A helical minibinder against an SCP2 sterol-binding domain

The target was an SCP2 sterol-binding domain-containing protein from Pseudomonadota: MSPRELLHQLPSVFNKVAAGPLRCTIQFIASESAYVTVADGTCTVCDGTAPDADLVVTLSDKYLVELLKGKLNPAIGLMLRKLKAEGNLDLGMSLTSLFDFSKL

The starting design was a 91-residue minibinder: SNSPKAKKMIAKIEKLKNKIIDKAEELGDLGNEINVEILALENVLARKPDNKALKAKIKDAKAVVKEHKKAISMLAKIHLKLDKLIEELKQ

Modelled complex:
């Protein structure tokens, strides 16, 4: 399954209780880009580039698959330079709270 | 613009950054071990869904995993601050 296809499964593992009132957009940049929007207890995914993202995450397809399958902690990935993050880094650290990657 | 004293301090900070990464990975491994046990306990609970003691154990274990994730995030923030300190010392 491609990383883009995995990204589109994020709504199925979204934790709306953990998200609470959070409103954010997270851009993923890999060979194929997509962005995730969290608002009003819901999560949607769109292909391409968001007009205004709170966090931009750039990584190889390999590391994106590892991230989405719960094999790479985002904070550890950042420290090991397996991913690059710009914007709201607290949001990046919260990815494993917003999504249950163990279920992908 | 790097004095010999600044270069020695940068090397010490780089070593500290590596220790932070090692500790974050250790916490990640421990959190993963707890998650494996949580999944096993959830399977038992599915067969006995009215077991309140087991529900409480699972809730407590999930709280521990959440604290491990918070600790890793705090270590990453310290690592980022150390990166900024190195950049300042190079100026």
């Amino acid at each position: 399954m491609s990383p883009r296809e995995l990204l589109h499964q994020l709504p199925s593992v979204f934790n709306k209780v953990a998200a609470g009132p959070l409103r954010c957009t997270i851009q993923f940049i890999a060979s194929e880009s997509a962005y995730v929007t969290v608002a009003d207890g819901t999560c949607t995914v769109c292909d391409g580039t968001a007009p205004d993202a709170d966090l931009v995450v750039t990584l190889s397809d390999k590391y994106l698959v590892e991230l989405l399958k719960g094999k790479l902690n985002p904070a550890i990935g950042l420290m090991l330079r397996k991913l690059k993050a710009e914007g709201n880094l607290d949001l990046g650290m919260s990815l494993t709270s917003l999504f249950d990657f163990s279920k992908l | 613009s790097n004095s010999p004293k600044a270069k020695k301090m940068i090397a010490k900070i780089e070593k500290l950054k590596n220790k932070i990464i090692d500790k974050a990975e250790e916490l990640g491994d421990l959190g993963n071990e707890i998650n494996v046990e949580i999944l096993a306990l959830e399977n038992v609970l599915a067969r006995k869904p009215d077991n309140k003691a087991l529900k409480a154990k699972i809730k407590d274990a999930k709280a521990v995993v959440k604290e491990h994730k918070k600790a890793i995030s705090m270590l990453a923030k310290i690592h980022l601050k150390l990166d900024k300190l190195i950049e300042e010392l190079k100026q």

The site was a largely helical surface, where the target's nonpolar Ala75, Ile76, Met79, Leu80 and Met93 lay alongside its polar Arg81, Asp90 and Thr96. The binder met it with two helices. The first brought Lys17 and Ile21, and the second Lys69, Ile72, Ser73, Ala76, His79 and Lys77, the last forming a salt bridge with target Asp90.

Every structure and outcome described here was computed, and none was measured in a laboratory. Each step made one or more substitutions in the incumbent, the best design up to that point, and was judged against it.

With H79M, the binder's predicted affinity fell sharply. Its His79, on the second helix, had rested against target Met79, and the variant could not be placed reliably on the target. Exchanging a flat, polar ring for a flexible chain may have spoiled the fit, although methionine is the more hydrophobic residue.

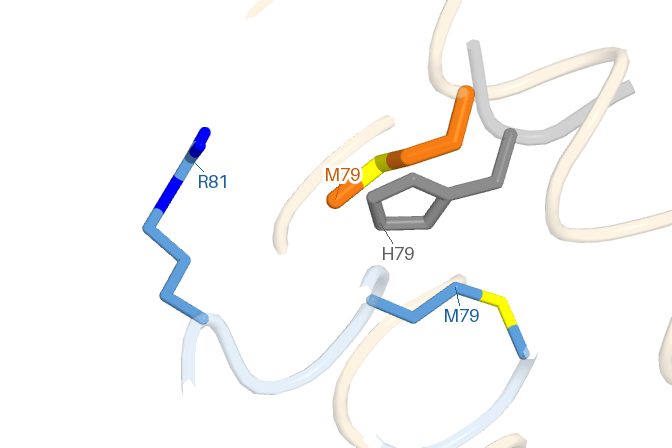
H79M near target Met79 and Arg81, with the old side chain in gray, the new one in orange and target residues in blue. The close-ups each come from a single predicted structure, whose polar contacts are dashed; the text goes by what most predictions agree on, which may be fewer bonds.

When A76I was assessed, the binder was predicted to underperform the incumbent by a wide margin. Its Ala76 had sat among target Ala75, Met79 and Met93, and no dependable arrangement emerged with isoleucine. That side chain suits nonpolar neighbors chemically, but it branches close to the backbone and may have been the wrong shape.

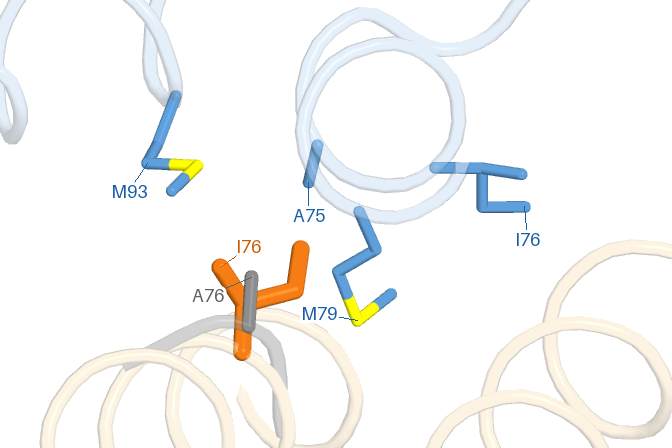
A76I laid onto the earlier design's pose, with target Ala75, Ile76, Met79 and Met93.

I58G/I72M left a much weaker predicted binder, whose position on the target was uncertain. Binder Ile72 had leaned on target Ile76, while binder Ile58 had made no lasting contact. Glycine could have destabilized the second helix, or methionine could have fitted poorly; the two effects could not be separated.

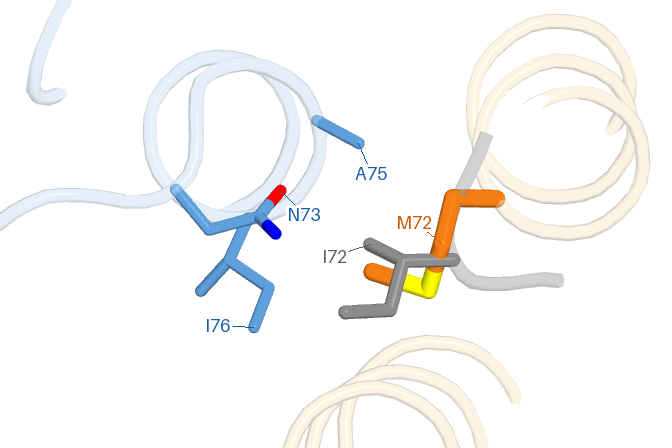
I72M beside target Asn73, Ala75 and Ile76.

The K69Q variant's affinity was estimated to be higher than the incumbent's. On the binder's second helix, Lys69 had lain against target Thr96, whereas Gln69 formed a hydrogen bond with Asn73 in a target loop. A neutral amide can both donate and accept hydrogen bonds, which plausibly made it a good partner for asparagine. This variant became the incumbent.

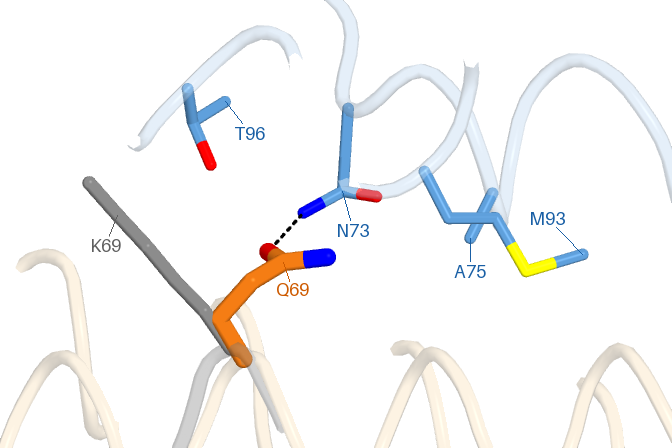
K69Q with target Asn73, Ala75, Met93 and Thr96.

A24F/E25D/L80S/D83I merited attention because it greatly impaired predicted binding. In the binder, Ala24 and Glu25 of the first helix had touched target Ile76, Leu80 had touched target Leu78, and Asp83 had formed a salt bridge with target Arg81. No credible complex was obtained. Crowding, lost nonpolar surface and the missing charge were all possible causes.

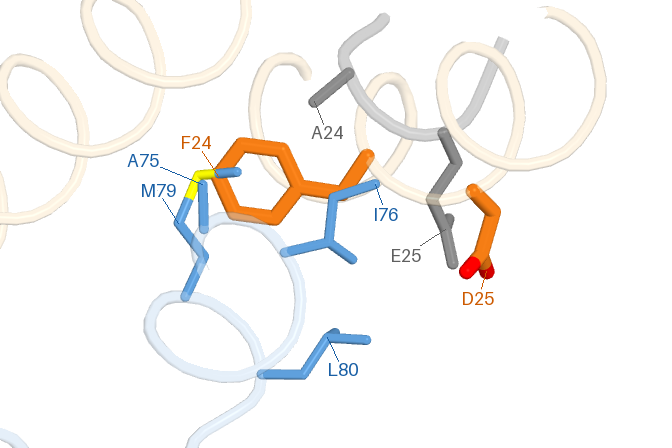
A24F/E25D laid onto the earlier design's pose, with target Ala75, Ile76, Met79 and Leu80.

Predicted binding after Q69S was reduced. The binder's Gln69 had hydrogen-bonded to target Asn73, but serine only grazed that residue and target Thr96. Polarity alone was evidently insufficient, and the shorter side chain probably lacked the necessary reach.

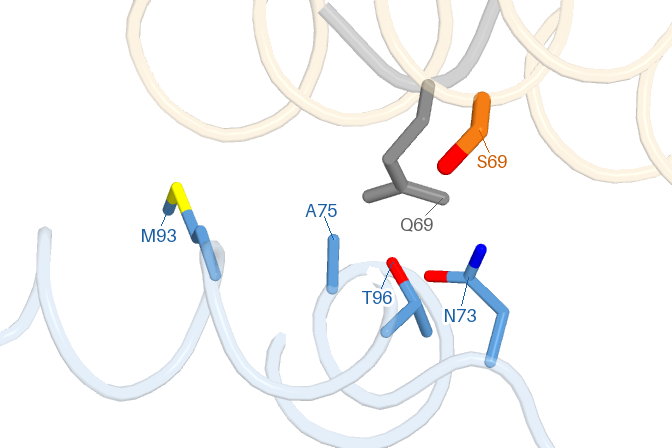
Q69S with target Asn73, Ala75, Met93 and Thr96.

With A24G/E25D/I72V/A76D, computed affinity dropped steeply, and the binder found no well-defined placement. The first three substitutions shortened binder side chains that had met target Ile76. The fourth set a carboxylate where alanine had faced target Ala75, Met79 and Met93. Burying a charge among nonpolar groups is usually costly, though its share of this loss was unknown.

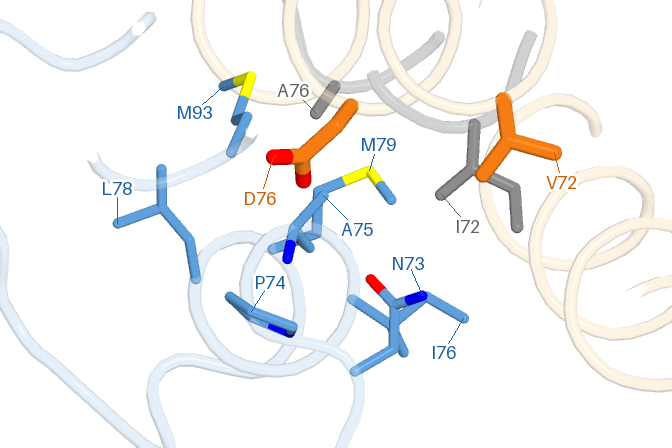
A76D/I72V laid onto the earlier design's pose, with target Asn73, Pro74, Ala75, Ile76, Leu78, Met79 and Met93.

On assessment, D83Y fell far short of the incumbent in predicted binding. The salt bridge from binder Asp83 to target Arg81 gave way to a glancing contact by tyrosine, and binder Ala24 lost its packing against target Ile76. The arginine appeared to need an opposing charge, which an aromatic ring could not supply.

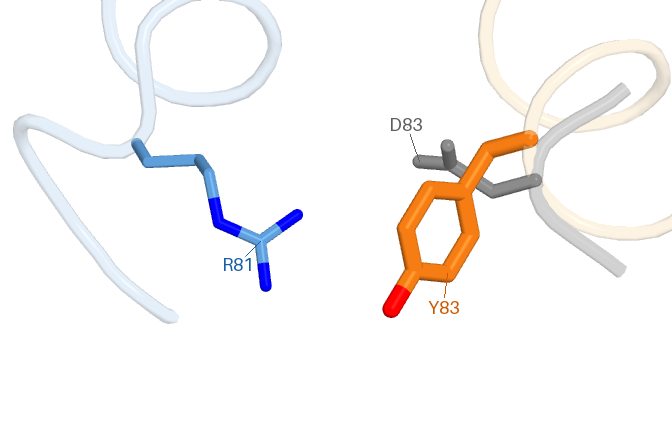
D83Y beside target Arg81.

A76I/H79L made the binder far weaker in prediction, with no trustworthy geometry for the complex. Both of the binder's original residues had contacted target Met79. Since A76I had been damaging alone, the step showed only that leucine at binder position 79 did not rescue it.

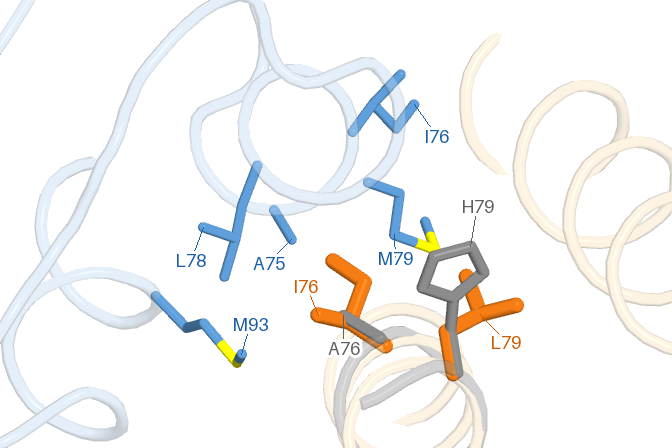
A76I/H79L laid onto the earlier design's pose, with target Ala75, Ile76, Leu78, Met79 and Met93.

The affinity of I21R/E25N was estimated to be far below the incumbent's. Binder Arg21 still lay against target Met79 and Leu80, as isoleucine had, but brought a charge to that nonpolar patch. Binder Asn25 scarcely reached target Ile76, and binder Ala24 shifted from that residue to target Met79. Either substitution may have disturbed the seating of the first helix.

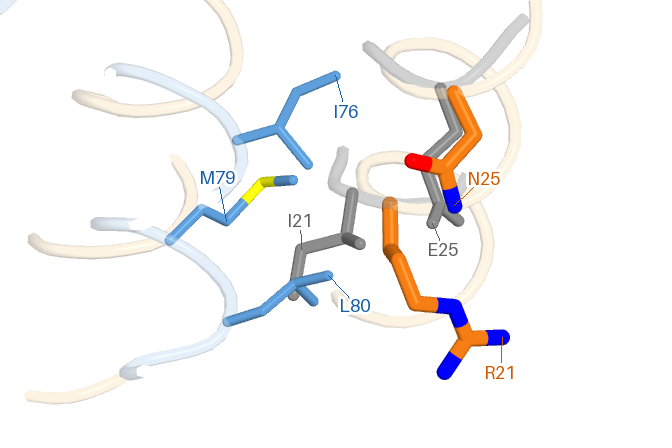
I21R/E25N with target Ile76, Met79 and Leu80.

A24E/I72Q/S73V/H79T was of interest because it severely weakened modelled binding. It put polar groups at binder positions 24 and 72, both against target Ile76, and branched residues in place of binder Ser73 and His79, which had met target Met93 and Met79 respectively. The variant could not be positioned with confidence, so no single culprit was identifiable.

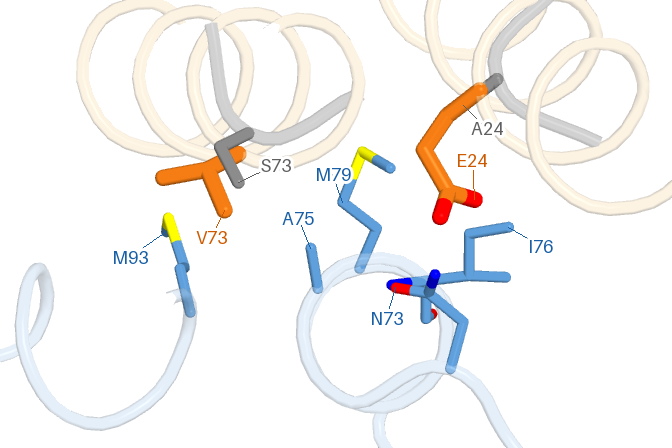
A24E/S73V laid onto the earlier design's pose, with target Asn73, Ala75, Ile76, Met79 and Met93.

Computed binding after I21F was greatly reduced. The binder's new ring kept isoleucine's contacts with target Met79 and Leu80 and also reached target Ile76, but binder Ala24 and Glu25 both lost their hold on Ile76. The bulkier residue seemed to win its extra contact at its neighbors' expense.

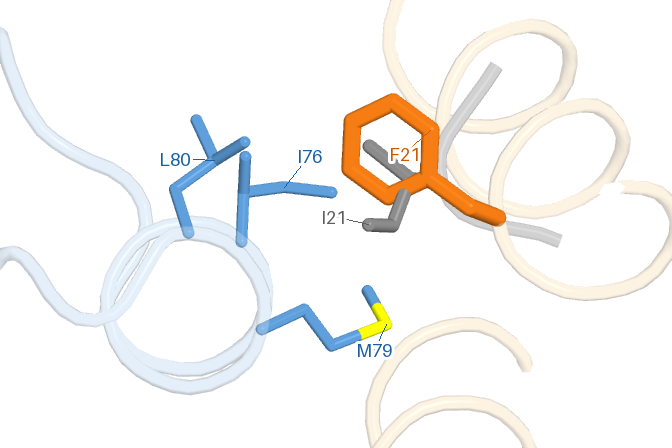
I21F with target Ile76, Met79 and Leu80.

With K17Q/G28S, predicted affinity rose. Binder Lys17 had stood near the likewise positive target Arg81, while the neutral Gln17 made no persistent contact. Further along the first helix, binder Ser28 brushed target Asn73 and Ile76, where glycine had made no lasting contact. Relief of repulsion and a steadier helix were both plausible explanations, and the pair was carried forward together.

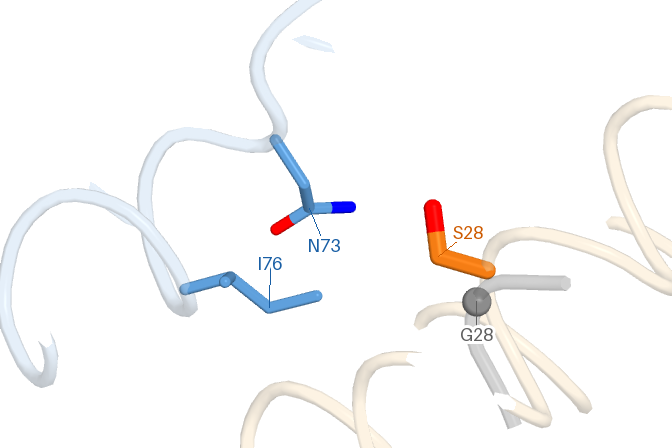
G28S beside target Asn73 and Ile76.

Assessment of N32Q/N43D/V64K/A76F predicted that it would outperform the incumbent. Binder Phe76 kept alanine's contacts with target Ala75, Met79 and Met93 and extended to Leu78 and Leu89. Binder Gln32, unlike the shorter asparagine, hydrogen-bonded to the backbone of target Gly70. Binder positions 43 and 64 made no steady contact before or after.

There was some cost, as binder Lys77 and Leu80 lost their packing against target Met93 and Leu78 respectively. Filling a nonpolar pocket was an attractive explanation for the gain, but phenylalanine had not been tested alone. Its accommodation did suggest that isoleucine's difficulty had been shape more than size. All four substitutions entered the incumbent.

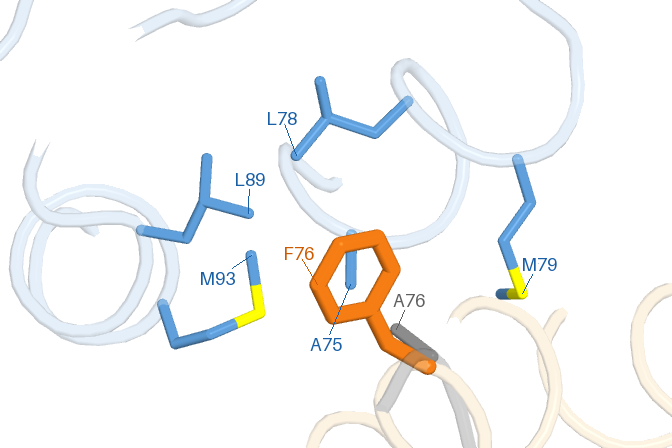
A76F among target Ala75, Leu78, Met79, Leu89 and Met93.

I21W/I72R/K77N/H79I left the binder much weaker by prediction and without a reliable binding mode. It enlarged binder Ile21 against target Met79 and Leu80, and put a charge at binder position 72, which had lightly touched target Asn73, Ala75 and Ile76. It also removed the lysine paired with target Asp90 and the histidine beside target Met79. Any of these could have contributed.

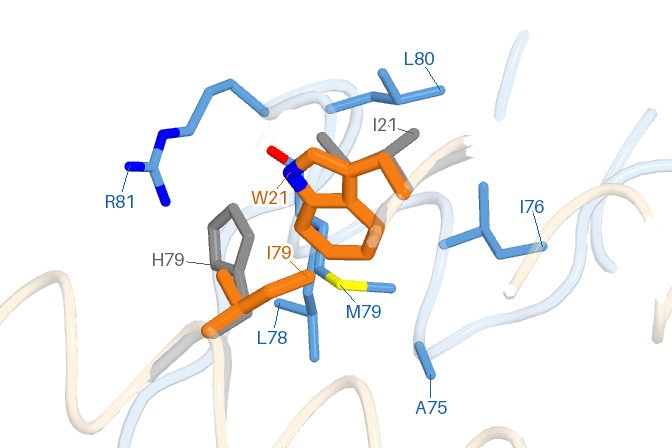
I21W/H79I laid onto the earlier design's pose, with target Ala75, Ile76, Leu78, Met79, Leu80 and Arg81.

The Q32L variant's affinity was estimated to be close to the incumbent's. Leucine could not reproduce the hydrogen bond from binder Gln32 to the backbone of target Gly70, and made only slight contact there. That bond therefore seemed to contribute little. The incumbent kept its glutamine.

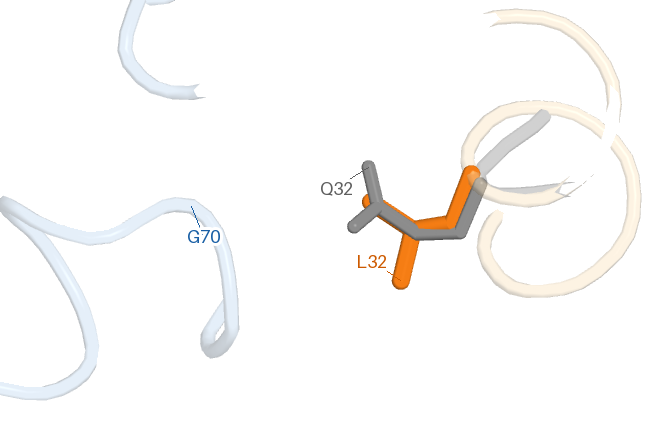
Q32L beside target Gly70.

K5E/Q32D/Q69K/F76V was instructive because it markedly impaired predicted binding. Binder Val76 touched target Ala75, Met79 and Met93 but fell short of Leu78 and Leu89. Binder Lys69 traded the hydrogen bond with target Asn73 for bonds to target Thr96, including its backbone. Binder Asp32 lost touch with target Gly70, and binder position 5 remained without steady contact. The new bonds apparently did not offset the combined losses.

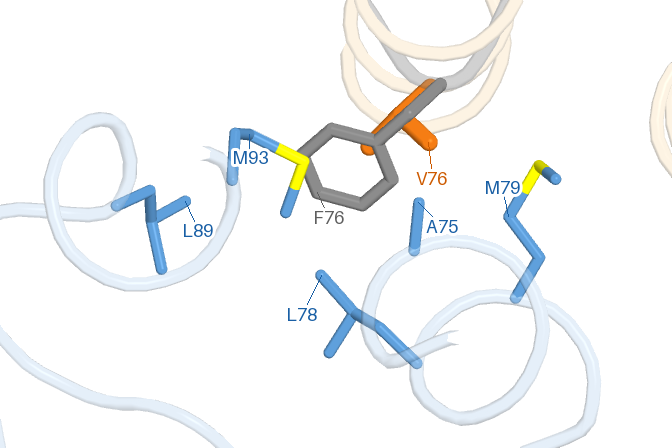
F76V among target Ala75, Leu78, Met79, Leu89 and Met93.

Modelled binding after I21L/Q32Y/E42V/H79F was far weaker. Binder Leu21 still met target Met79 and Leu80, and binder Phe79 still met target Met79. Binder Tyr32 lost the bond to target Gly70, and binder Val42 lost glutamate's faint contact with target Lys103. These modest changes did not explain so large a decline.

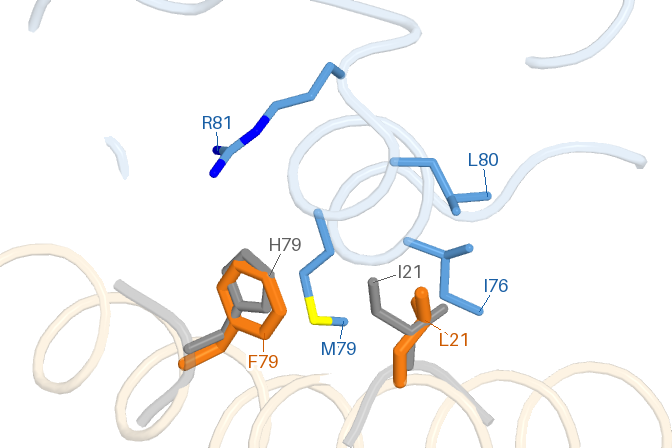
I21L/H79F with target Ile76, Met79, Leu80 and Arg81.

With Q69K/F76A, which restored two starting residues, expected affinity fell. Binder Lys69 lay against target Thr96 and bonded to its backbone, leaving target Asn73. Binder Ala76 no longer reached target Leu78 or Leu89, although binder Leu80 regained its contact with Leu78. The result was consistent with a useful role for phenylalanine, but lysine had already compared poorly with glutamine and could have accounted for the loss.

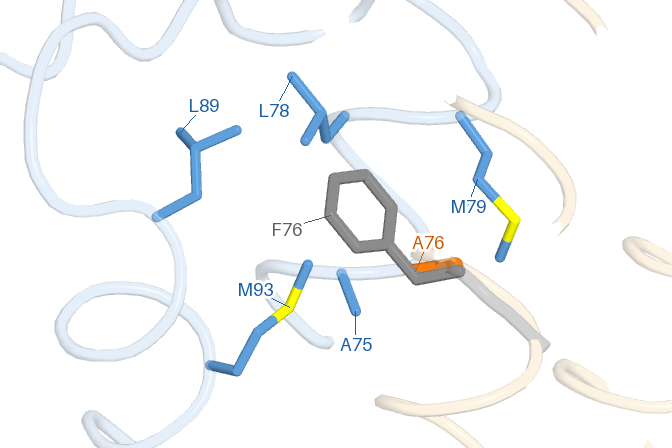
F76A among target Ala75, Leu78, Met79, Leu89 and Met93.

The best design overall carried K17Q/G28S/N32Q/N43D/V64K/K69Q/A76F. It was predicted to bind far better than the starting design, through a confidently modelled interface.

Its sequence was: SNSPKAKKMIAKIEKLQNKIIDKAEELSDLGQEINVEILALEDVLARKPDNKALKAKIKDAKAKVKEHQKAISMLFKIHLKLDKLIEELKQ

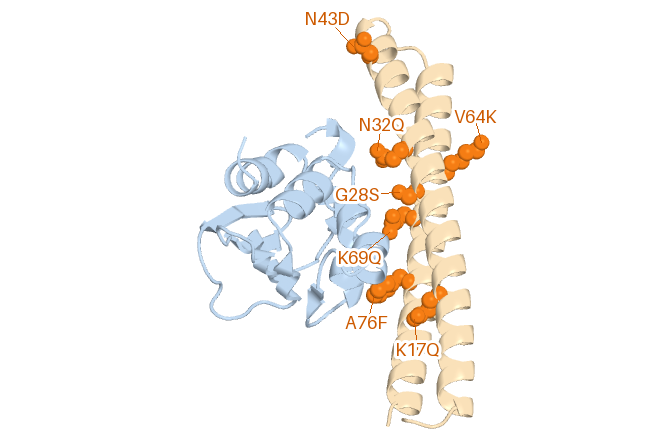
The whole final complex, with the target in pale blue, the binder in pale orange and the side chains that differ from the start as orange spheres.

The predictions favored a nonpolar center with well-matched polar partners around it. On the binder's second helix, that meant phenylalanine at position 76, reaching target Leu78 and Leu89, though this choice was never isolated. Beside it, binder Ser73 met target Met93 and binder His79 met target Met79; every variant that replaced the histidine fared much worse. On the binder's first helix, the predictions favored isoleucine at position 21 against target Met79 and Leu80, with Ala24 and Glu25 resting on target Ile76.

Among the binder's polar residues, the clearest preferences were for glutamine at position 69, long enough to bond with target Asn73, and aspartate at position 83, opposite target Arg81. The best design also kept binder Lys77 paired with target Asp90 and binder Leu39 against target Lys103, neither examined alone, while binder position 32 accepted glutamine or leucine.

The predictions argued against an aromatic ring at binder position 21, isoleucine at position 76, and removal of the acid at position 83. Less directly, they disfavored charges against the nonpolar patch and a positive residue near target Arg81. Added hydrophobicity or an extra contact was not enough in itself, and the favored side chains appeared to be those that matched their target neighbors in shape, reach and charge.